Mutating an antibody Fv against a Lentinula BRCT domain-containing protein

Target sequence: MLFKDLKGCFSPLISASVLSCWVQNGGAIMQYEPEFFHTSCFFCAGMDDPWVKQLSEKSVTVLHASWVSRCVEKQFSCDS

Starting antibody: VH: QVQLQESGAEVMKPGASVKISCKATGYSFTYYKIEWMKQRPGGGLEYIGEIRLYDGSTYYNEKFKGKATFTADTSSNTAYMQLSSLTSEDSAVYYCARSWNNIDYWGQGTTLTVSS VL: DIELTQSPATLSVTPGDSVSLSCRASQSVEVVLHWYQQKSHEPPRLLIKYAKTLESGIPSRFSGSGSGTDFTLSINSVETEDFGMYFCGQNYDQPLTFGGGTKLEIK

Here is the predicted structure of the unmutated complex.
């Protein structure tokens, strides 16, 4: 599966279809908890996403949620 | 541990208003949503709406527009739901619940009894 | 609004039996469907999120399956603490909606 063993924490603004796409392709959805920050990618709705402004993390990966749909469209997991 | 503590049971007369509180502990309150649900005896769960603490926006189910109003106090990590113009149809247990991408933790419920 | 229809309304079983509960949506919710348990005088508790993902701390005898409109919660070897109400709920689209519930009771 494209997102097997991948862990993602998604902004509350992310559409249900993106979350469904992630899960259906093997991705795990993680709660916003410090213990998961080192093993999770963070997905946002863009630069104006209020969650991103409140996020005070070091060493976390932040991606636009469209990356999920783009990987499925290309039918392979993109490097990140 | 994540905990949502709701205010105590209320007995109200028709026409009155009530404000139910939901105090959050154990997590970053302003990152999440608070969802509100109604459950009448023997009935299923009914969604009232939500307040999104990260930007203060709200959503109300059409059935509850004009009935329910959501507010929050971020300094005390407390969400509120006010129910106005109470009738016997408002007698129920009311739950608050935390949500990020899905509901994961529920308060203990507030029983509201509206009787003449 | 997306309607969720649960069946059966009541299941009467003996501890040790295996059971399946059905939830059907009036339109596709993809996998954005969750299962909750509610025991007498308690709030609902999340069991399974996104159709099949077991919530932390939930016993492995619970499992979920389905996508689109048809969903199943399975309990392998029912234990005495499992009796109570089970609800499905969706947050694919607003307003959030819940099924009417299935009561799991001792035979």
């Amino acid at each position: 599966m494209l997102f097997k063993d991948l862990k993602g924490c998604f902004s509350p603004l992310i559409s249900a279809s993106v979350l469904s796409c992630w899960v259906q392709n093997g991705g795990a959805i993680m709660q916003y908890e410090p213990e998961f920050f080192h093993t999770s990618c963070f997905f946002c709705a863009g630069m104006d996403d209020p969650w991103v402004k409140q996020l005070s993390e070091k060493s976390v990966t932040v991606l636009h949620a469209s990356w999920v749909s783009r990987c499925v469209e290309k039918q392979f997991s993109c490097d990140s | 541990q994540v905990q949502l503590q709701e205010s105590g049971a209320e007995v109200m007369k028709p026409g009155a208003s009530v404000k139910i509180s939901c105090k959050a502990t154990g997590y970053s309150f302003t990152y999440y949503k608070i969802e509100w649900m109604k459950q009448r005896p023997g009935g299923g769960l009914e969604y009232i709406g939500e307040i999104r603490l990260y930007d203060g926006s709200t959503y109300y189910n059409e059935k509850f527009k004009g009935k329910a109003t959501f507010t929050a106090d971020t300094s005390s990590n407390t969400a509120y739901m006010q129910l106005s113009s109470l009738t016997s149809e408002d007698s129920a247990v009311y739950y608050c619940a935390r949500s990020w991408n899905n509901i994961d933790y529920w308060g203990q419920g507030t029983t509201l009894t509206v009787s003449s | 609004d997306i309607e969720l229809t649960q069946s059966p309304a009541t299941l009467s079983v003996t501890p040790g039996d295996s059971v399946s509960l059905s939830c059907r949506a009036s339109q596709s919710v993809e996998v954005v469907l969750h299962w909750y348990q509610q025991k007498s005088h308690e709030p609902p508790r999340l069991l399974i999120k996104y159709a099949k993902t077991l919530e932390s701390g939930i016993p492995s005898r619970f499992s979920g399956s389905g996508s689109g409109t048809d969903f199943t919660l399975s309990i392998n070897s029912v234990e005495t603490e499992d009796f109570g109400m089970y609800f499905c709920g969706q947050n694919y689209d607003q307003p959030l909606t819940f099924g009417g519930g299935t009561k799991l009771e001792i035979k």

The site comprised a target helix running through Ala16 to Gln24, another bearing Pro50, Trp51 and Gln54, and the strands and loops around Phe10 to Leu13 and Ile29 to Glu33. The light chain mainly covered the first helix, and the heavy chain most of the rest. Residues are numbered sequentially along each chain.

Nothing here was measured: the structures were predicted, and every effect on binding came from a model's assessment of the interface. Each mutant was built on, and compared with, the best design so far, called the parent.

1. Light-chain Glu30→Asn, Tyr50→Ile and Tyr92→Ile gave a mutant that ranked far lower, and the parent stayed. Glu30, in CDR-L1, had hydrogen-bonded to target Ser20, Tyr50 in CDR-L2 had covered target Leu19, Val23 and Ile29, and Tyr92 in CDR-L3 had rested on target Ala16. The mutant could not be placed reliably, so its contacts were unknown.

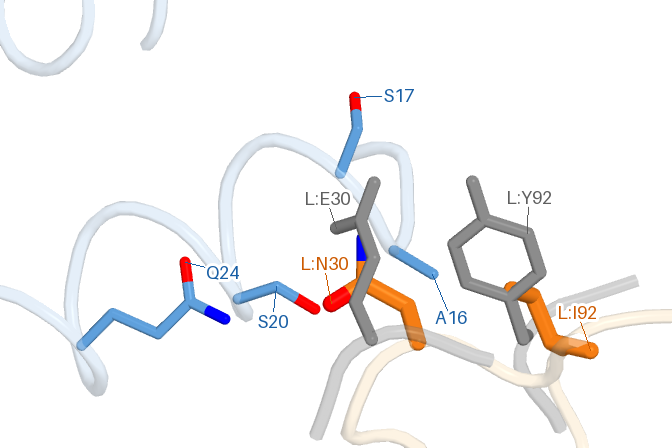
Light-chain Glu30→Asn and Tyr92→Ile near target Ala16, Ser17, Ser20 and Gln24, with old side chains gray, new ones orange and target residues blue. Each close-up shows one of several predicted models, with close polar atoms joined by dashes; the text goes by what most predictions agree on, which may be fewer bonds.

2. With heavy-chain Tyr54→Leu, Asp55→Asn and Asn101→Ile plus light-chain Tyr50→Asn, the antibody was predicted to bind far worse. In the parent, Tyr54 of CDR-H2 lay against target Pro12 and Leu13, while Asn101 of CDR-H3 hydrogen-bonded to the target backbone at Phe10 and Ser11. An isoleucine side chain cannot make such bonds, but with the binding mode again uncertain, no single cause could be identified.

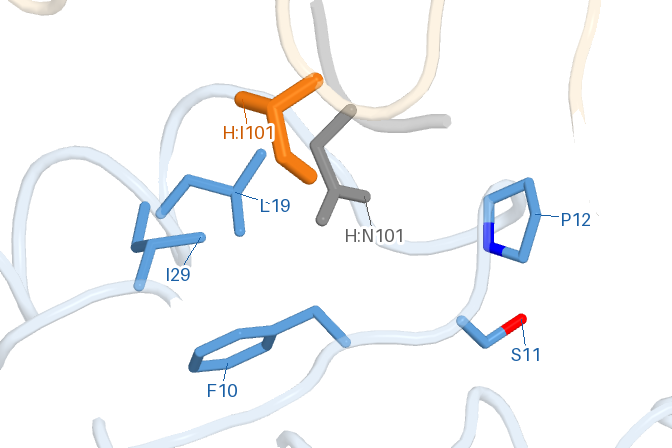
Heavy-chain Asn101→Ile beside target Phe10, Ser11, Pro12 and Leu19.

3. Heavy-chain Tyr54→Trp with light-chain Tyr50→Leu, Asn91→Thr and Tyr92→Leu ranked about level with the parent and was not kept. The larger Trp54 added target Pro50 to its contacts. Leu50 held target Val23 and Ile29 but not Leu19, Leu92 still met target Ala16, and Thr91 remained marginal. Heavy-chain Asp104 lost its hydrogen bond to target Gln31, so gains and losses may have cancelled.

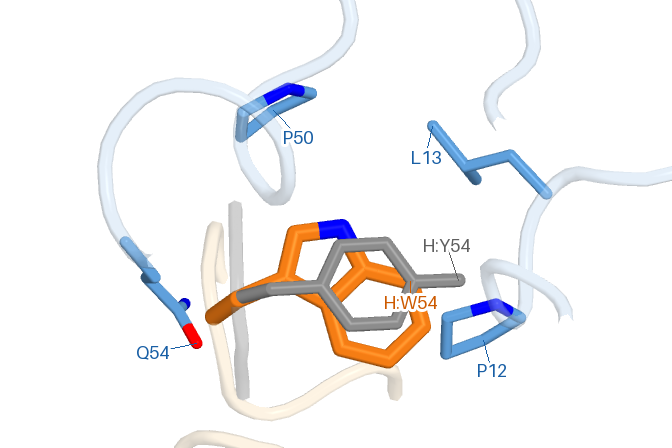
Heavy-chain Tyr54→Trp beside target Pro12, Leu13 and Pro50.

4. The heavy-chain pair Asp55→Thr and Asn101→Leu was expected to make a weaker binder. Asp55 had only grazed target Pro50, and Thr55 made no lasting contact. Leu101 fitted against target Phe10, Pro12 and Leu19 but gave up the backbone hydrogen bonds. Covering backbone polar groups without offering them a partner is usually costly, which may explain the decline.

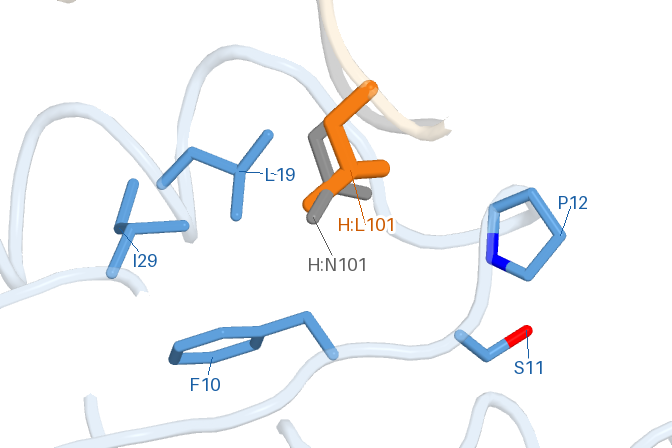
Heavy-chain Asn101→Leu among target Phe10, Ser11, Pro12 and Leu19.

5. Heavy-chain Tyr27→Asn and light-chain Tyr92→Phe ranked higher, and this mutant became the parent. Local contacts did not explain it: position 27, in CDR-H1, had no stable target contact before or after, and Phe92 left target Ala16. The antibody shifted, however, bringing heavy-chain Phe29 onto target Trp51 and Arg52 onto target Leu13, while heavy-chain Tyr31 traded target Tyr32 and Gln54 for Pro50. The benefit was possibly indirect.

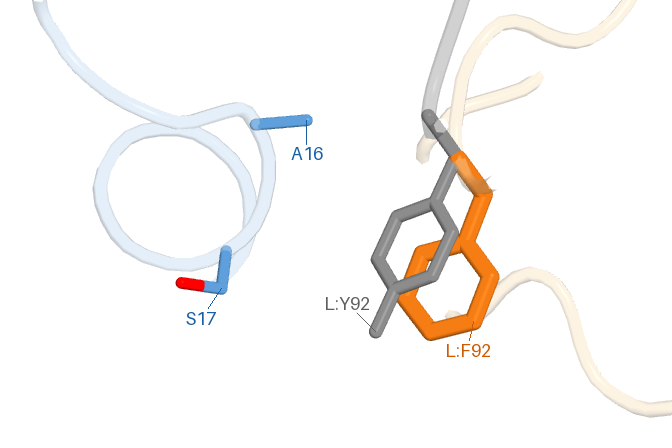
Light-chain Tyr92→Phe near target Ala16 and Ser17.

6. Heavy-chain Phe29→Leu and Arg52→Pro, combined with light-chain Val31→Thr and Ser56→Gly, were inferior by the score. Phe29 had touched target Pro12, Pro50, Trp51 and Gln54, and Arg52 target Leu13, but neither replacement engaged the target steadily. Thr31 hydrogen-bonded to target Ser20 while letting go of Val23, and Gly56 shed only a marginal contact. The new polar interactions apparently did not repay the lost packing.

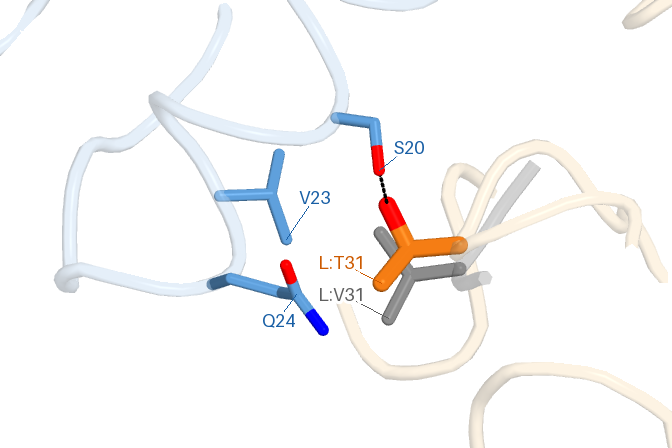
Light-chain Val31→Thr beside target Ser20, Val23 and Gln24.

7. A mutant carrying heavy-chain Asn101→Ser and light-chain Glu30→Gly, Val32→Leu and Tyr50→Glu was predicted to bind worse. The shorter Ser101 lost the bonds to the target backbone, and Gly30 the bond to target Ser20. Leu32 extended from target Ala16 to Leu19, but Glu50 left Leu19 and put a carboxylate against target Val23 and Ile29, probably a poor setting for a charge. The antibody also moved on the target.

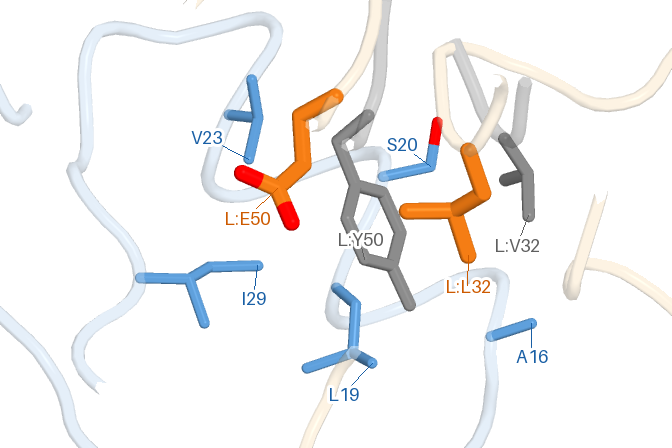
Light-chain Tyr50→Glu and Val32→Leu near target Ala16, Leu19, Val23 and Ile29.

8. Heavy-chain Tyr31→Ser, Asn101→Lys and Tyr105→Arg together ranked lower. Ser31 exchanged target Pro50 for Tyr32 and a hydrogen bond to Gln54, Lys101 bonded to the target backbone at Ser11, Pro12 and Ile14, and Arg105 lost the tyrosine's faint contacts. As the antibody shifted, heavy-chain Arg98 gained a salt bridge with target Glu33, but packing on target Trp51, Leu13 and Ala16 was lost. That loss, or the cost of desolvating lysine, may have dominated.

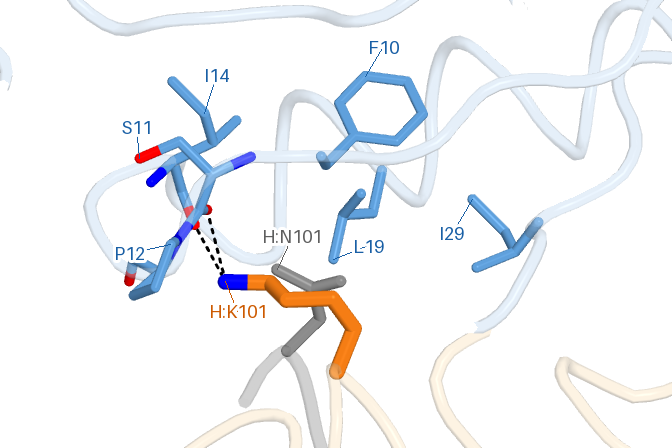
Heavy-chain Asn101→Lys beside target Ser11, Pro12, Ile14 and Leu19.

9. Heavy-chain Tyr54→Phe and Trp100→Ile with light-chain Lys52→Trp and Glu55→Thr were expected to give a stronger binder, and all were carried forward. Tyr54 had lost steady contact in this parent, whereas Phe54 settled against target Pro12, Leu13, Pro50 and Trp51. Trp52 covered target Val23 and Gln24, where lysine had only brushed Val23. Ile100 kept target Pro12 and Tyr32 but lost Trp51 and a backbone bond to Phe10, and Thr55 dropped a bond to target Gln31. The new aromatic packing plausibly outweighed those losses. Light-chain Lys49 also gained a bond to the backbone of target Ile29.

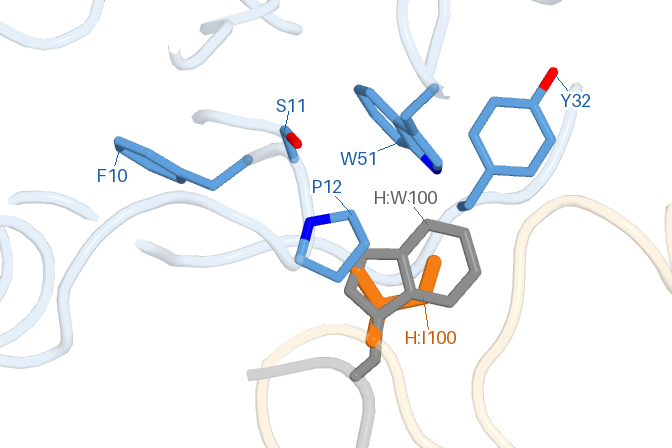
Heavy-chain Trp100→Ile near target Phe10, Pro12, Tyr32 and Trp51.

10. The reversion heavy-chain Phe54→Tyr, paired with light-chain Val31→Tyr, was inferior by the score. Tyr54 retained target Pro12 and Leu13 but lost Pro50 and Trp51, while Tyr31 covered the same target residues as valine and added a bond from its backbone to Ser20. The hydroxyl at 54 may have suited that nonpolar surface poorly, although the mutations were not separated.

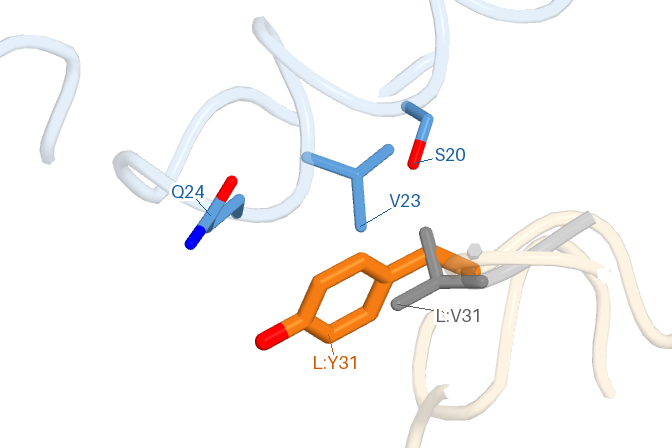
Light-chain Val31→Tyr beside target Ser20, Val23 and Gln24.

11. Heavy-chain Tyr31→Met and light-chain Phe92→Trp left predicted binding essentially unchanged, so the parent remained. Met31 kept the packing on target Tyr32, Trp51 and Gln54 and a backbone bond to Trp51, but lost Leu55 and the tyrosine's other hydrogen bonds. Trp92 spread from target Ala16, which Phe92 had regained, to Ser17. Those hydrogen bonds thus seemed dispensable, unless the tryptophan compensated.

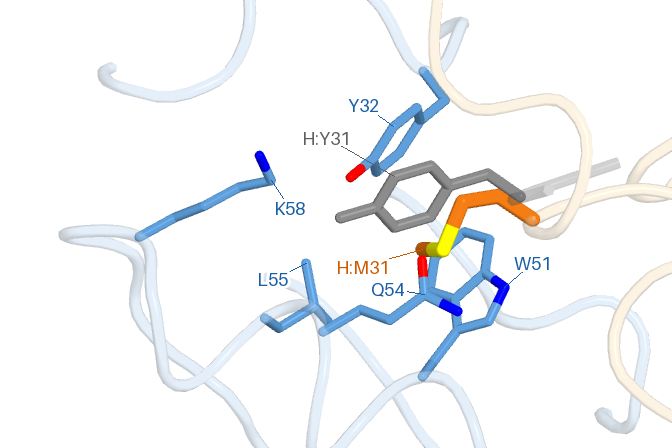
Heavy-chain Tyr31→Met among target Tyr32, Trp51, Gln54 and Leu55.

12. Heavy-chain Phe54→Tyr and Asp104→Glu with light-chain Glu30→Thr and Tyr50→Arg ranked far lower. Tyr54 again missed target Trp51, Glu104 lost aspartate's bond to target Gln31, and Thr30 kept the bond to target Ser20 without the packing. Arg50 touched only target Ile29, leaving Leu19 and Val23, and the neighbouring Lys49 lost its backbone bond. Disruption of this hydrophobic contact was a likely contributor.

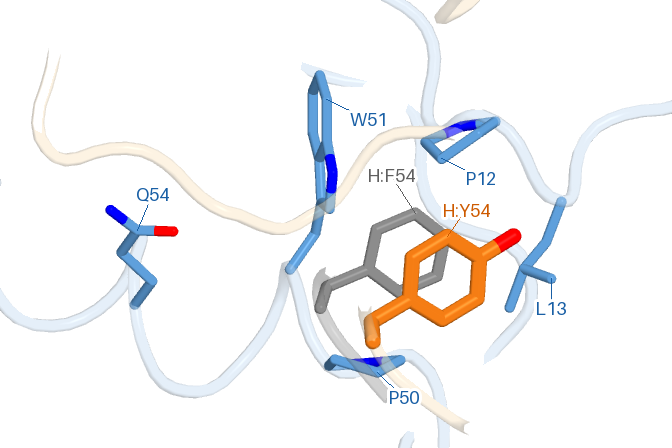
Heavy-chain Phe54→Tyr near target Pro12, Leu13, Pro50 and Trp51.

13. Heavy-chain Tyr31→Met, Lys33→Ala and Asn102→Tyr were predicted to bind better and made the new parent. This time Met31 reached target Leu55 as well as Tyr32, Trp51 and Gln54. Ala33 gave up lysine's contact with target Pro12, and Tyr102 skimmed target Ile29, Met30 and Gln31, where asparagine had made no steady contact. Heavy-chain Phe54 left target Pro50 but gained a bond from its backbone to target Gln54. Since Met31 had brought no net gain in mutant 11, its new partners may have mattered, perhaps by removing a charge from beside a nonpolar surface.

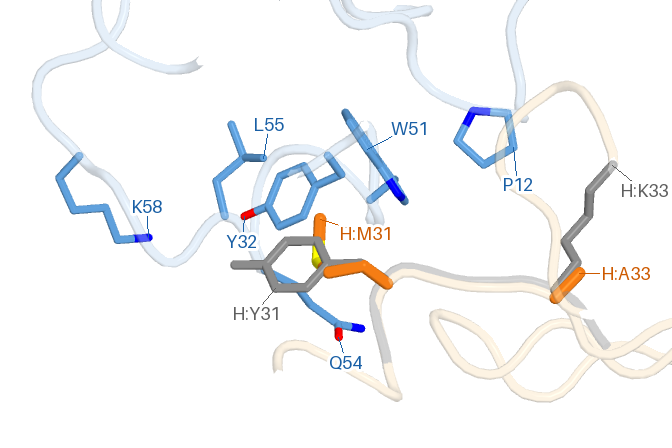
Heavy-chain Tyr31→Met and Lys33→Ala near target Pro12, Tyr32, Trp51, Gln54 and Leu55.

14. With heavy-chain Tyr105→Arg and light-chain Tyr50→Thr, the mutant was expected to be a much weaker binder. Tyr105 had scarcely reached target Gln31, and Arg105 held no contact. The small Thr50 retained only target Val23, losing Leu19 and Ile29, and heavy-chain Phe54 slipped off target Trp51. The missing ring at 50 was the likelier cause, though Arg105 had also appeared in the lower-ranked mutant 8.

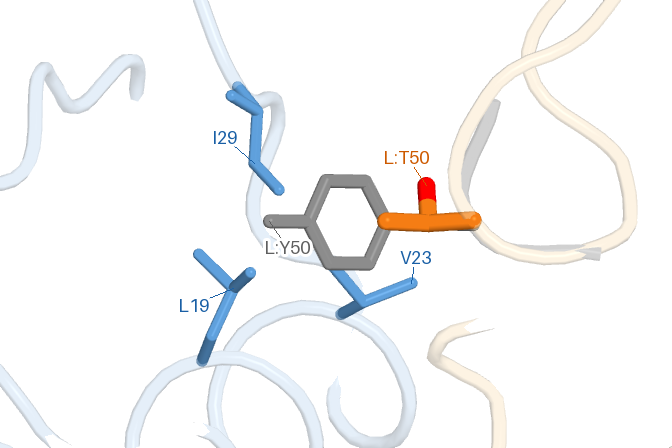
Light-chain Tyr50→Thr facing target Leu19, Val23 and Ile29.

15. Heavy-chain Asn27→Gln, Met31→Leu, Asn101→Gln and Tyr102→Lys were far inferior by the score. Position 27 stayed clear of the target, Leu31 fell short of target Leu55, and Lys102 merely grazed target Ile29. Gln101 actually broadened the packing and bonded to the target backbone at Ser11, Pro12 and Ile14, although heavy-chain Phe54 lost its bond to target Gln54. The contacts did not readily account for so large a fall.

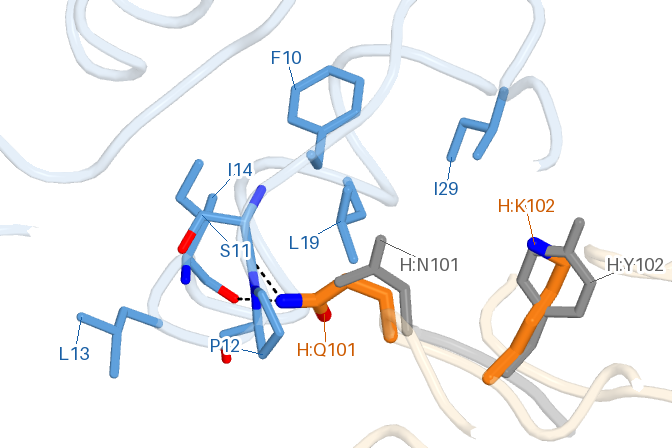
Heavy-chain Asn101→Gln and Tyr102→Lys near target Ser11, Pro12, Ile14, Leu19 and Ile29.

16. Heavy-chain Met31→Leu with light-chain Lys49→Leu and Asn91→Ile was predicted to bind much worse. Leu31 again missed target Leu55, and the bond from heavy-chain Phe54 to target Gln54 again vanished. At framework position 49, leucine could not reproduce lysine's hydrogen bond to the backbone of target Ile29, while Ile91, like asparagine, hardly met target Ala16. Branched leucine may have fitted position 31 less well than flexible methionine, with the change at 49 adding to the cost.

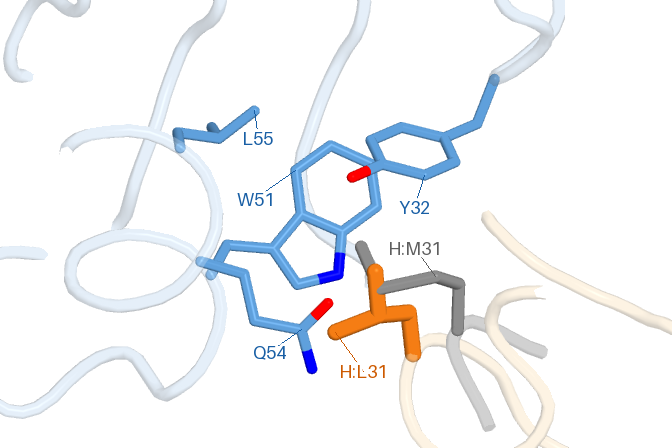
Heavy-chain Met31→Leu among target Tyr32, Trp51, Gln54 and Leu55.

17. Heavy-chain Met31→Glu and Tyr105→Ile ranked lower. Glu31 lay against target Pro50 and Trp51, abandoning Tyr32, Gln54, Leu55 and the backbone bond to Trp51. Ile105 lost only a glancing contact, while heavy-chain Phe54 parted from target Trp51 and Gln54. A carboxylate was probably ill suited to this largely nonpolar cluster.

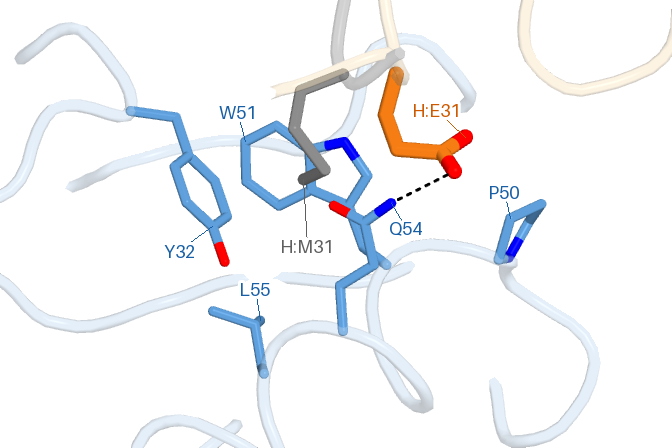
Heavy-chain Met31→Glu near target Tyr32, Pro50, Trp51, Gln54 and Leu55.

Mutant 13 was the best overall, ranking far higher than the starting antibody, with a confidently predicted interface. It carried heavy-chain Tyr27→Asn, Tyr31→Met, Lys33→Ala, Tyr54→Phe, Trp100→Ile and Asn102→Tyr, and light-chain Lys52→Trp, Glu55→Thr and Tyr92→Phe.

Final antibody: VH: QVQLQESGAEVMKPGASVKISCKATGNSFTMYAIEWMKQRPGGGLEYIGEIRLFDGSTYYNEKFKGKATFTADTSSNTAYMQLSSLTSEDSAVYYCARSINYIDYWGQGTTLTVSS VL: DIELTQSPATLSVTPGDSVSLSCRASQSVEVVLHWYQQKSHEPPRLLIKYAWTLTSGIPSRFSGSGSGTDFTLSINSVETEDFGMYFCGQNFDQPLTFGGGTKLEIK

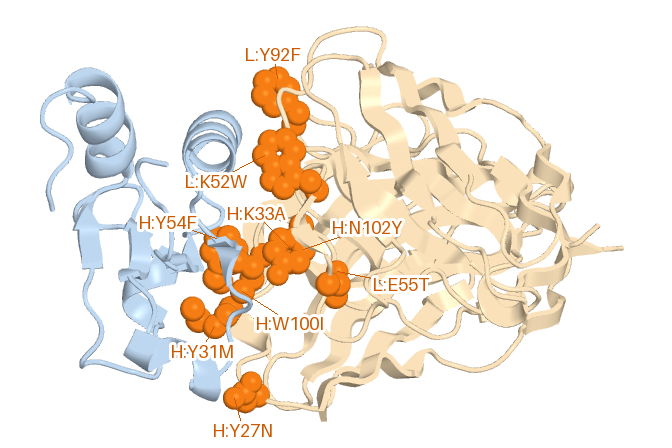
The final complex, with the target pale blue, the antibody pale orange and side chains that differ from the start as orange spheres.

Because mutations always came in groups, the preferences at single positions remained inferences. On the heavy chain, the predictions favored nonpolar side chains around target Trp51: methionine, or the original tyrosine, at 31 reaching target Tyr32 and Leu55, phenylalanine at 54 against target Pro12 and Leu13, and isoleucine at 100. They also favored the compact amide of Asn101 facing the target backbone at Ser11, since every replacement ranked lower, even those making more hydrogen bonds.

On the light chain, they favored Tyr50 over target Leu19, Val23 and Ile29, where only leucine appeared without a predicted penalty, with Trp52 and Val31 covering target Val23 and Gln24. Polar support came from light-chain Glu30 to target Ser17 and Ser20, light-chain Lys49 to the backbone of target Ile29, and heavy-chain Arg98 to target Glu33. The choices the predictions argued against were small or charged residues at light-chain 50, leucine, serine or glutamate at heavy-chain 31, a return to tyrosine at heavy-chain 54, and nonpolar replacements for side chains that hydrogen-bonded to the target backbone at heavy-chain 101 and light-chain 49.